Biochemist: The target is the hemerythrin domain-containing protein from Sphingobium, and the binder is an antibody Fv.
Target sequence: MDIDELRRQHADVIAIAEQLAEAVADDTQPRSVSALRWRLARLLLAHLAIEDDHFYPAMLARGNAAARATASRFQSEMGTLSAAFTRYMAAWTDPEIAAQWPRFCVETRAILAALGRRVEQENVLLYPLAPPDWHRRSRVLPSRTSA
Starting heavy and light chains: VH: DVQLQESGPSLVKPSQTLSLTCSVTGDSIISDYWSWIRKFPGNRLEYMGYVGYDGGTNYNPSLKSRISITRDTSKNQYYLDLNSVTTEDTATYYCANGNFEYWGQGTLVTVSA VL: DIVLTQSPATLSVTPGNSVSLSCRASQSVELDLHWYQQKSHESPRLLIKYASRRESGIPSRFRGRGRGTRFRLSINSVETEDFGMYFCQQDMSEPKTFGGGTKLEIK

This is the structural model for those sequences.
């Protein structure tokens, strides 16, 4: 497993999610979002598949007690985010978006918040617990650079 | 803005089922997991459980035989049922999202004969 | 269950002074420790997540520190709006648990 690559994937997904969040910030001003939504879907679902199919099982099999406990909890709480995002994409076709822009904005902001929470919890709580040889560089000492 | 509001009876008799509703506005309940927490007299907080993205549940083992958390996505509501209550279940009940970022205002439920 | 022990139970302070609240876990929770404020007649309010990350809108006078089993919440230059209850909460192990609270009150 390559934790630095997983972190890079998070950064890529968040960058697109931020663009989509900006596009839906104004419930009164419809914008074209199809390209952003397709880019997000491709990157996010591929990332979640890597995590759900490979990273989480590897953490459960080879992590220490804290890593296994955290991975197990995240799986229970957030393991179905991929399915939730897929349902969100299927429910919001281009005709539905055009017909109900304000409702689309509310639901889009909600699913992006759920994505942001998963990314943040993984970056802060789970990825640091991964076996040392899954990190390509020396760990940064958290207390030296934290605010 | 996301808002949560608890509703239900303020008085329940021992041995009955306590049933509460959480109404969520400003968010869709399908996009998060949703929790119940209670605060006893004396300021002790207890996590009760959640209902998740797919309707699956996770309960505090101390309540597992008595608790049920369900949802209705068409009404954007989720529910608490607590069976066989005693006076020790007297508490303020809160609904909250899964990471406890948003809380309802709380509703006091008294269990008394 | 992971027991979170908060101390002191009550902390009396004159506004303008600084305080530090303690939360101790019965076993390691790594960084999975969060702080809440609850004022009279209000819901709990998330202040600090992951031991040290302030939520949006929380004043910089609130600071969290710790990892593992020992955590502190500091409030620099306490303001009158800061009085109320403070709770720590862990997510490391099910069931999620809260500390018994620290009451911050005017001296």
């Amino acid at each position: 497993m390559d934790i630095d690559e997983l972190r890079r994937q998070h950064a890529d997904v968040i960058a697109i999610a931020e663009q989509l969040a900006e596009a839906v910030a104004d419930d009164t001003q419809p914008r074209s979002v199809s390209a952003l939504r397709w880019r997000l879907a491709r990157l996010l679902l591929a990332h979640l598949a890597i995590e759900d199919d490979h990273f989480y099982p590897a953490m459960l099999a080879r992590g220490n007690a804290a890593a296994r406990a955290t991975a197990s909890r995240f799986q229970s709480e957030m393991g179905t985010l991929s399915a939730a995002f897929t349902r969100y994409m299927a429910a919001w076709t281009d005709p539905e978006i055009a017909a109900q822009w304000p409702r689309f904005c509310v639901e889009t902001r909600a699913i992006l918040a759920a994505l942001g929470r998963r990314v943040e919890q993984e970056n802060v709580l789970l990825y640091p617990l991964a076996p040392p040889d899954w990190h390509r560089r020396s760990r940064v000492l958290p207390s030296r650079t934290s605010a | 803005d996301v808002q949560l509001q608890e509703s239900g009876p303020s008085l329940v008799k021992p041995s009955q089922t306590l049933s509460l509703t959480c109404s969520v506005t400003g968010d869709s309940i399908i996009s998060d997991y949703w929790s119940w927490i209670r605060k006893f007299p004396g300021n002790r907080l207890e996590y009760m459980g959640y209902v998740g993205y797919d309707g699956g549940t996770n309960y505090n083992p101390s309540l597992k035989s008595r608790i049920s958390i369900t949802r209705d996505t068409s009404k954007n509501q989720y529910y608490l049922d607590l069976n066989s209550v005693t006076t020790e279940d007297t508490a303020t009940y809160y609904c909250a999202n899964g990471n406890f970022e948003y809380w309802g205002q709380g509703t006091l439920v008294t269990v008394s004969a | 269950d992971i027991v979170l022990t908060q101390s002191p139970a009550t902390l009396s302070v004159t506004p303008g002074n600084s305080v530090s609240l303690s939360c101790r876990a019965s076993q390691s929770v790594e960084l999975d420790l969060h702080w809440y404020q609850q004022k009279s007649h209000e819901s709990p309010r998330l202040l600090i997540k992951y031991a040290s990350r302030r939520e949006s809108g929380i004043p910089s006078r609130f600071r969290g520190r710790g990892r593992g089993t020992r955590f502190r919440l500091s409030i620099n230059s306490v303001e009158t709006e800061d009085f109320g209850m403070y709770f720590c909460q862990q997510d490391m192990s099910e069931p999620k648990t809260f500390g018994g609270g620290t009451k911050l009150e005017i001296k």
Every structure and binding outcome here is computed; none has been measured. Residues are numbered sequentially along each chain. Take light Asp91Gly/Glu94Asp, both in CDR-L3. Which way does affinity shift?

Structural biologist: Upward; predicted affinity rises, so this mutant becomes the parent. Light Asp91 held target Arg73 through a backbone hydrogen bond and side-chain packing. Gly91 keeps the bond and loses the packing, while light Met92 adds a backbone hydrogen bond to the same arginine. That extra bond may help, though the two edits can't be separated. Light Asp94, like Glu94 before it, sits near target Glu77, a like-charge pairing.

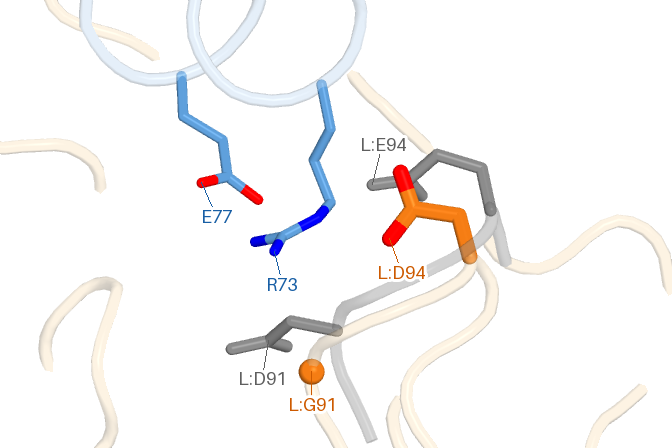
Light Glu94Asp and Asp91Gly with target Arg73 and Glu77; old side chains are gray, new ones orange and target residues blue. The close-ups each come from a single predicted structure, whose polar contacts are dashed; the text follows the consensus of the predictions, so the two can differ.

Biochemist: Next, heavy Asp32Thr in CDR-H1 with light Tyr50Asn in CDR-L2. What is the impact on binding strength?

Structural biologist: Predicted binding strength decreases, and by a large margin, so the parent stays. Heavy Asp32 formed a salt bridge with target Arg117; Thr32 hardly reaches it. Light Tyr50 hydrogen-bonded to Glu120 and packed on Glu120, Gln121, Val124 and Leu125; Asn50 keeps only Val124 and Leu125. Losing a charge pair and a broad aromatic contact together probably explains the fall, but not how much each edit costs.

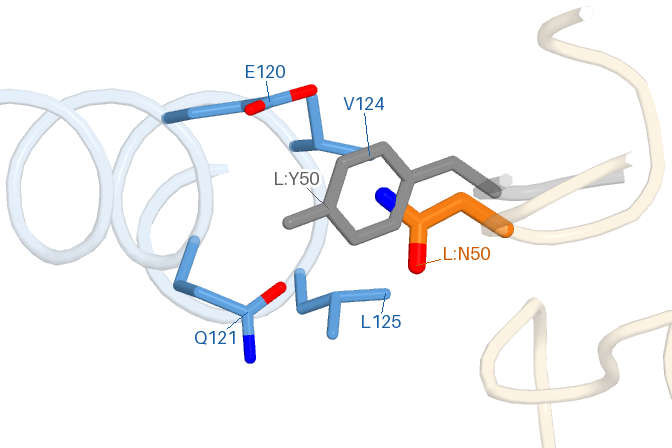
Light Tyr50Asn with target Glu120, Gln121, Val124 and Leu125.

Biochemist: Heavy Ser31Phe, also in CDR-H1. Does it render the binder less effective?

Structural biologist: No, more effective by prediction, and Phe31 is carried forward. Ser31 packed on target Ala110 and Ile111. Phe31 covers those and adds Ala84, Tyr88 and Glu107, while its backbone hydrogen bond to Arg117 persists. The likely reason is size and greasiness: a large aromatic ring buries more of this mostly nonpolar patch than a small polar serine can.

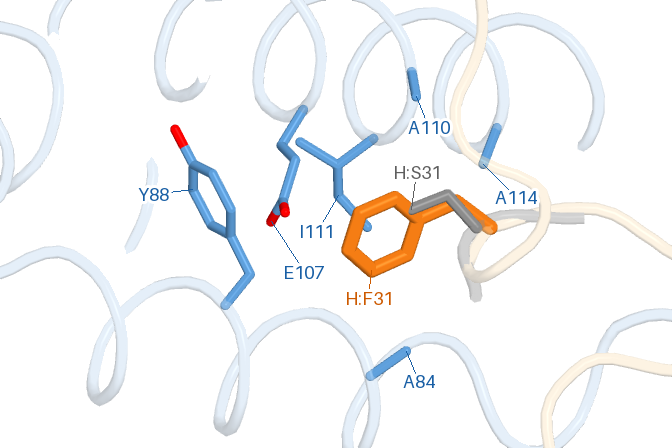
Heavy Ser31Phe with target Ala84, Tyr88, Glu107, Ala110, Ile111 and Ala114.

Biochemist: Three heavy-chain edits together: Ile30Ser/Tyr33Met in CDR-H1 and Asn58Lys in CDR-H2. Do they weaken or strengthen the association?

Structural biologist: They strengthen it, according to the predictions, and all three join the parent. Tyr33 both hydrogen-bonded to and packed on target Glu77; Met33 only packs there. Ser30 and Lys58 make just marginal contact, with Glu107 and Ser76 respectively. Elsewhere, heavy Ser28 gains a hydrogen bond to Glu107, while heavy Tyr50 loses one to Ser76. With contacts both won and lost, the gain isn't clearly explained, and no single edit can claim it.

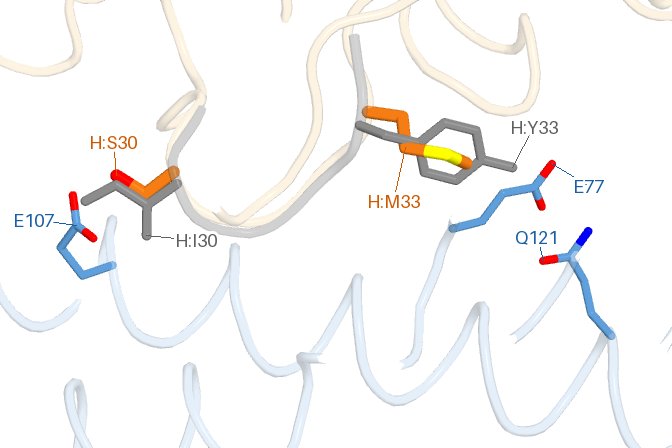
Heavy Tyr33Met and Ile30Ser with target Glu77, Glu107 and Gln121.

Biochemist: Heavy Asp32Asn removes the charge but barely changes the size. Is it tolerated without loss of affinity?

Structural biologist: Yes, tolerated, with predicted affinity about unchanged; the parent stands. Asp32 packs on target Arg117 and forms a salt bridge with it. Asn32 replaces that with a hydrogen bond, and heavy Glu101, in CDR-H3, picks up a salt bridge to the same arginine. That second acid probably compensates for the lost charge.

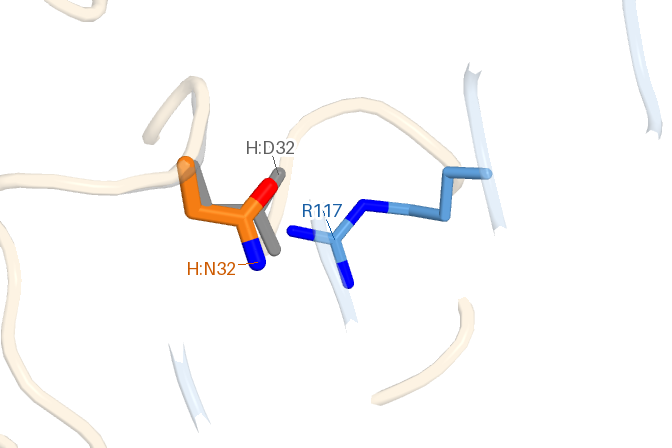
Heavy Asp32Asn with target Arg117.

Biochemist: Heavy Asp27Glu, at the start of CDR-H1. Would you expect it to destabilise the complex?

Structural biologist: No, predicted stability stays about the same, and the parent is kept. Asp27 only grazes target Val106 and Ala110; Glu27 packs more firmly on Ala110. The charge is the same and the side chain slightly longer, so a small effect at this edge position is unsurprising.

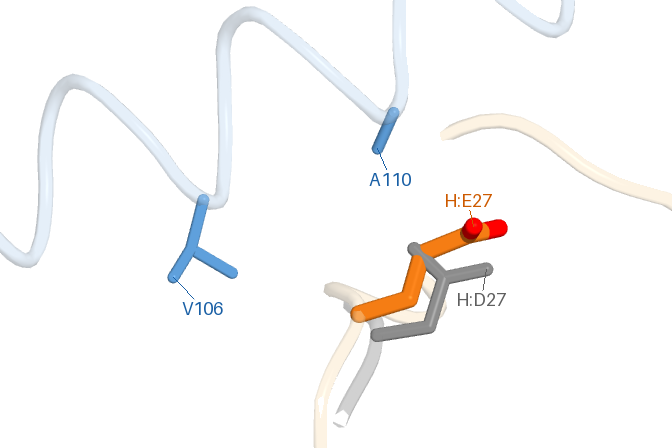
Heavy Asp27Glu with target Val106 and Ala110.

Biochemist: Now heavy Asp32Glu/Tyr50Asp with light Asp94Glu. Which direction does affinity move?

Structural biologist: Downward; predicted affinity drops, and the parent is retained. Heavy Glu32 keeps both the packing and the salt bridge to target Arg117, and light Glu94 stays near Glu77 as Asp94 did. The visible loss is at heavy Tyr50, in CDR-H2: it packed on Glu77, whereas Asp50 has no steady contact. Light Lys96 also loses its salt bridge to Glu77, although heavy Lys58 gains one. Swapping an aromatic for an acid near Glu77 is a plausible cause, not an isolated one.

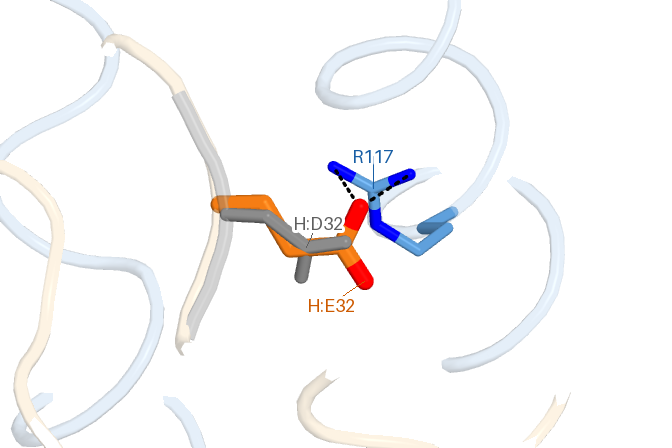
Heavy Asp32Glu with target Arg117.

Biochemist: Heavy Asp32Ser/Asp54Tyr with light Tyr50Arg. What happens to binding strength?

Structural biologist: It decreases greatly in the predictions, so the parent is unchanged. The modelled binder also settles in a different place. Heavy Ser32 has no steady contact, so the Arg117 salt bridge is gone. Light Arg50 leaves Glu120, Val124 and Leu125 and packs on target Gln29. Heavy Tyr54, in CDR-H2, gains a new set of neighbours, Ile14, Ala17, Glu18, Leu112 and Gly116, plus hydrogen bonds involving Glu18 and Leu112. Those don't appear to make up for the lost site, and the shift prevents blaming any one edit.

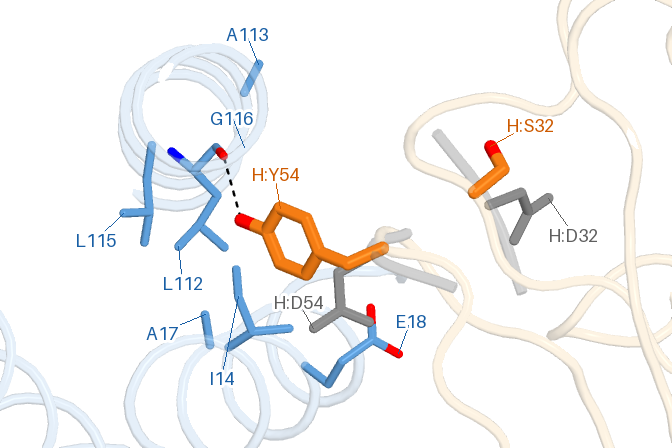
Heavy Asp54Tyr and Asp32Ser, with the old binder laid onto the new pose, beside target Ile14, Ala17, Glu18, Leu112, Ala113, Leu115 and Gly116.

Biochemist: Back to CDR-L3 for light Gly91Pro. Is the binder less effective with it?

Structural biologist: No; it is predicted to be equally effective, give or take, and Gly91 remains in the parent. Pro91 keeps the backbone hydrogen bond to target Arg73 and adds packing on it. Light Arg53 also gains a salt bridge to Glu120, and heavy Lys58 a hydrogen bond to Ser76. The contacts don't explain why these additions bring no predicted benefit.

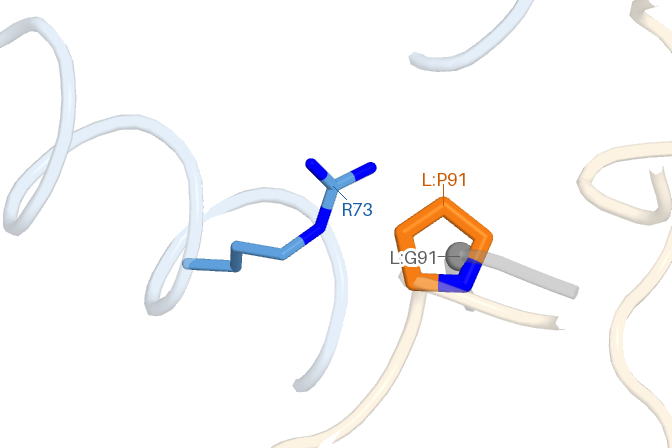
Light Gly91Pro with target Arg73.

Biochemist: Heavy Met33Phe with light Met92Ser. Does this mutant bind more weakly or more strongly?

Structural biologist: More weakly, by prediction, and the parent holds. Heavy Phe33 still packs on target Glu77, as Met33 did. Light Ser92 keeps the backbone hydrogen bond to Arg73 but loses Met92's packing on Ala66. Light Tyr50 also loses its hydrogen bond to Glu120, and light Glu30 its packing on Leu129. Serine's small, polar side chain may suit the Ala66 contact poorly, but the pair leaves the blame shared.

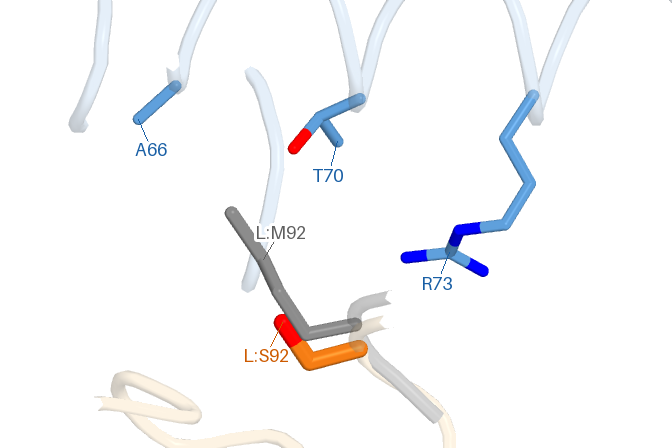
Light Met92Ser with target Ala66, Thr70 and Arg73.

Biochemist: Heavy Tyr53Leu, in CDR-H2. Is that tolerated?

Structural biologist: Yes, with predicted affinity about level; the parent keeps Tyr53. The tyrosine packs on target Met78 and Leu81. Leu53 retains Leu81 only, while neighbouring heavy Asp54 begins to pack on Thr80. A greasy side chain against Leu81 may be enough here.

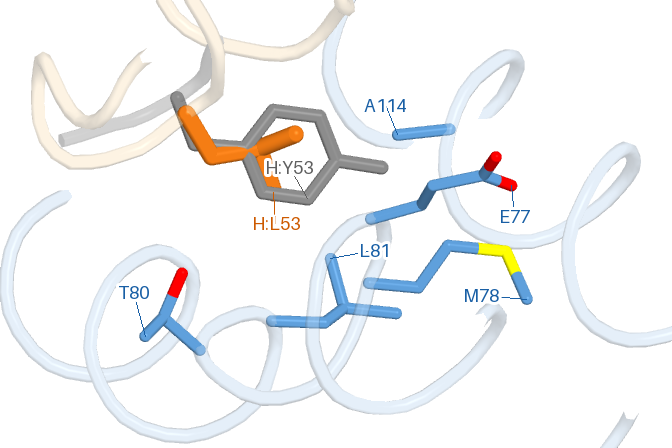
Heavy Tyr53Leu with target Glu77, Met78, Thr80, Leu81 and Ala114.

Biochemist: Heavy Phe31Leu keeps the position hydrophobic but loses the ring. Does it destabilise the complex?

Structural biologist: Yes, the complex is predicted to be less stable, so Phe31 stays. In the parent, Phe31 packs on target Ala84, Ala110 and Ile111. Leu31 loses Ala84, though the backbone hydrogen bond to Arg117 survives. Heavy Ser28 also loses its hydrogen bond to Glu107. Leucine is smaller and has no flat ring, so it probably fills this patch less well.

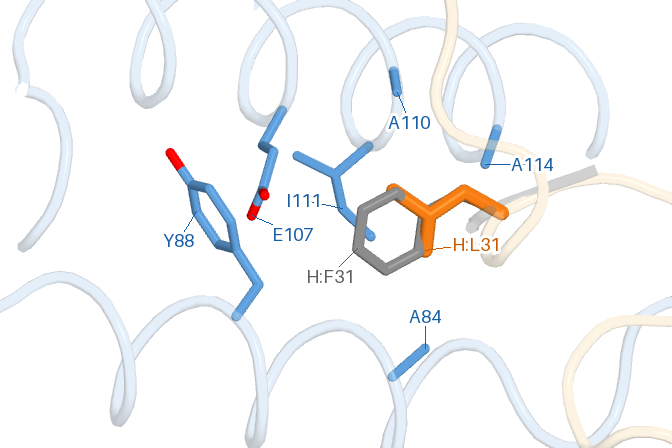
Heavy Phe31Leu with target Ala84, Tyr88, Glu107, Ala110, Ile111 and Ala114.

Biochemist: In CDR-L1, light Leu31Ile/Asp32Glu. Which way does affinity go?

Structural biologist: Neither; predicted affinity is roughly unchanged, and the parent stands. Light Glu32 preserves Asp32's salt bridge to target Arg73 and its packing on Leu125. Ile31 packs on Leu125, where Leu31 made only slight contact with Val124 and Leu125. Both edits conserve chemical character, which probably accounts for the small effect.

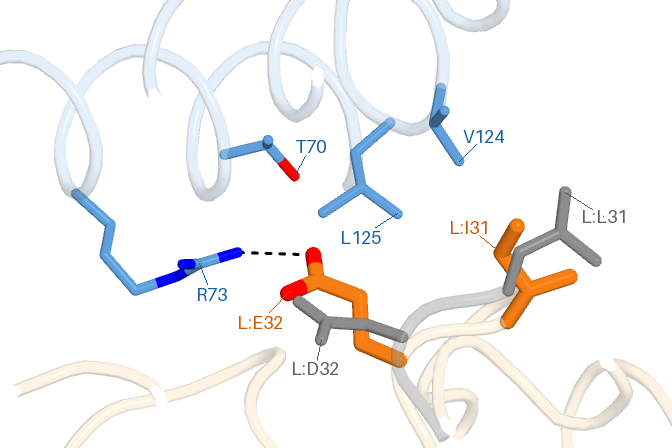
Light Asp32Glu and Leu31Ile with target Thr70, Arg73, Val124 and Leu125.

Biochemist: Heavy Phe31Tyr with light Asp94Asn. What is the impact on binding strength?

Structural biologist: Predicted binding strength is essentially unaffected, and the parent is kept. Heavy Tyr31 retains all of Phe31's packing and adds a hydrogen bond to target Glu107. Light Asn94 removes the like charge near Glu77 but makes no steady contact. Against that, light Tyr50 loses its hydrogen bond to Glu120 and light Met92 its packing on Ala66. Gains and losses may offset each other.

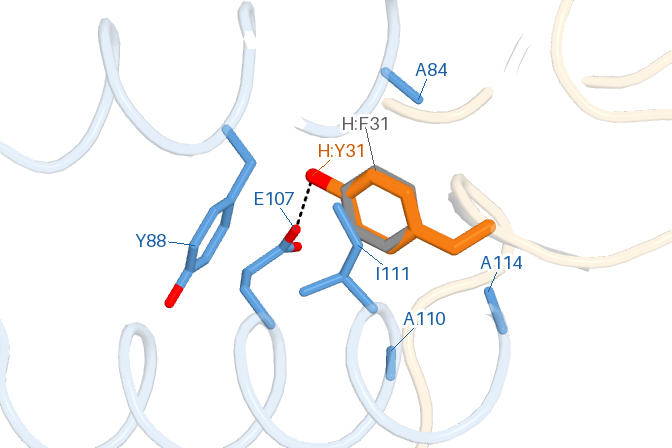
Heavy Phe31Tyr with target Ala84, Tyr88, Glu107, Ala110, Ile111 and Ala114.

Biochemist: Heavy Tyr53Phe, which simply removes the hydroxyl. Does it make the binder less effective?

Structural biologist: No; it is predicted to be about equally effective, and Tyr53 stays in the parent. Phe53 still packs on target Leu81 but loses Met78. As the tyrosine shows no hydrogen bond to the target, its hydroxyl probably matters little.

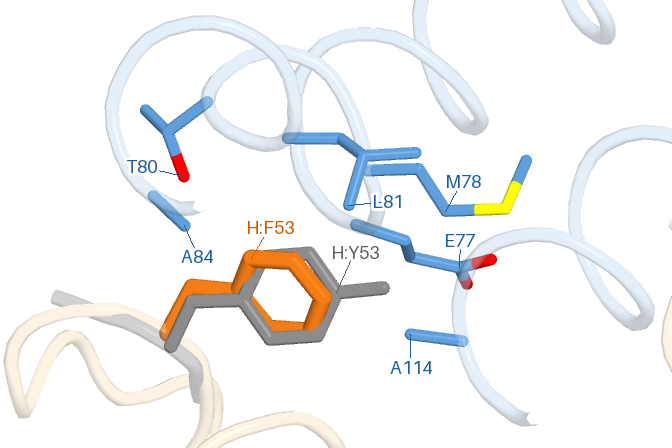
Heavy Tyr53Phe with target Glu77, Met78, Thr80, Leu81, Ala84 and Ala114.

Biochemist: So which design is the overall best?

Structural biologist: The parent carrying heavy Ile30Ser/Ser31Phe/Tyr33Met/Asn58Lys and light Asp91Gly/Glu94Asp. It is predicted to bind far better than the starting design.
Final heavy and light chains: VH: DVQLQESGPSLVKPSQTLSLTCSVTGDSISFDMWSWIRKFPGNRLEYMGYVGYDGGTKYNPSLKSRISITRDTSKNQYYLDLNSVTTEDTATYYCANGNFEYWGQGTLVTVSA VL: DIVLTQSPATLSVTPGNSVSLSCRASQSVELDLHWYQQKSHESPRLLIKYASRRESGIPSRFRGRGRGTRFRLSINSVETEDFGMYFCQQGMSDPKTFGGGTKLEIK

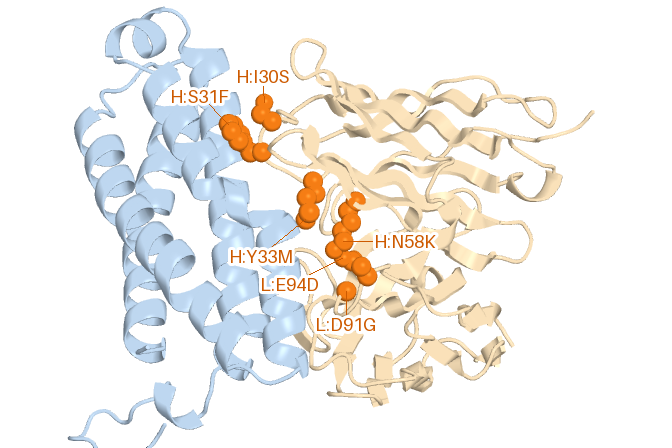
The whole final complex, with the target pale blue, the binder pale orange and the side chains that differ from the start shown as orange spheres.

Biochemist: What does this target want from a binder?

Structural biologist: The predictions favor a large aromatic at heavy 31, against Ala84, Ala110 and Ile111. Phenylalanine beats serine and leucine there, and tyrosine held level alongside another edit. Around target Arg117, they favor an acid at heavy 32; asparagine also passes, while threonine and serine appear only in mutants that fall badly with other edits present.

On the light chain, Tyr50 looks valuable for reaching Glu120, Val124 and Leu125, though its replacements were never tested alone. An acid at light 32 suits Arg73, and light 91 seems to need only its backbone bond to that residue. Met92 is worth keeping for Ala66, with the same caution about paired edits. Light Lys49 and Lys96 offer positive charge to Glu120 and Glu77, but neither was varied.

Heavy 53 is forgiving: tyrosine, phenylalanine and leucine all reach Leu81. Near Glu77, keep heavy Tyr50 and avoid putting an acid in its place, a lesson that rests on one combined mutant. Above all, avoid giving up the Arg117 and Glu120 contacts together: both mutants that did so were predicted to be far weaker.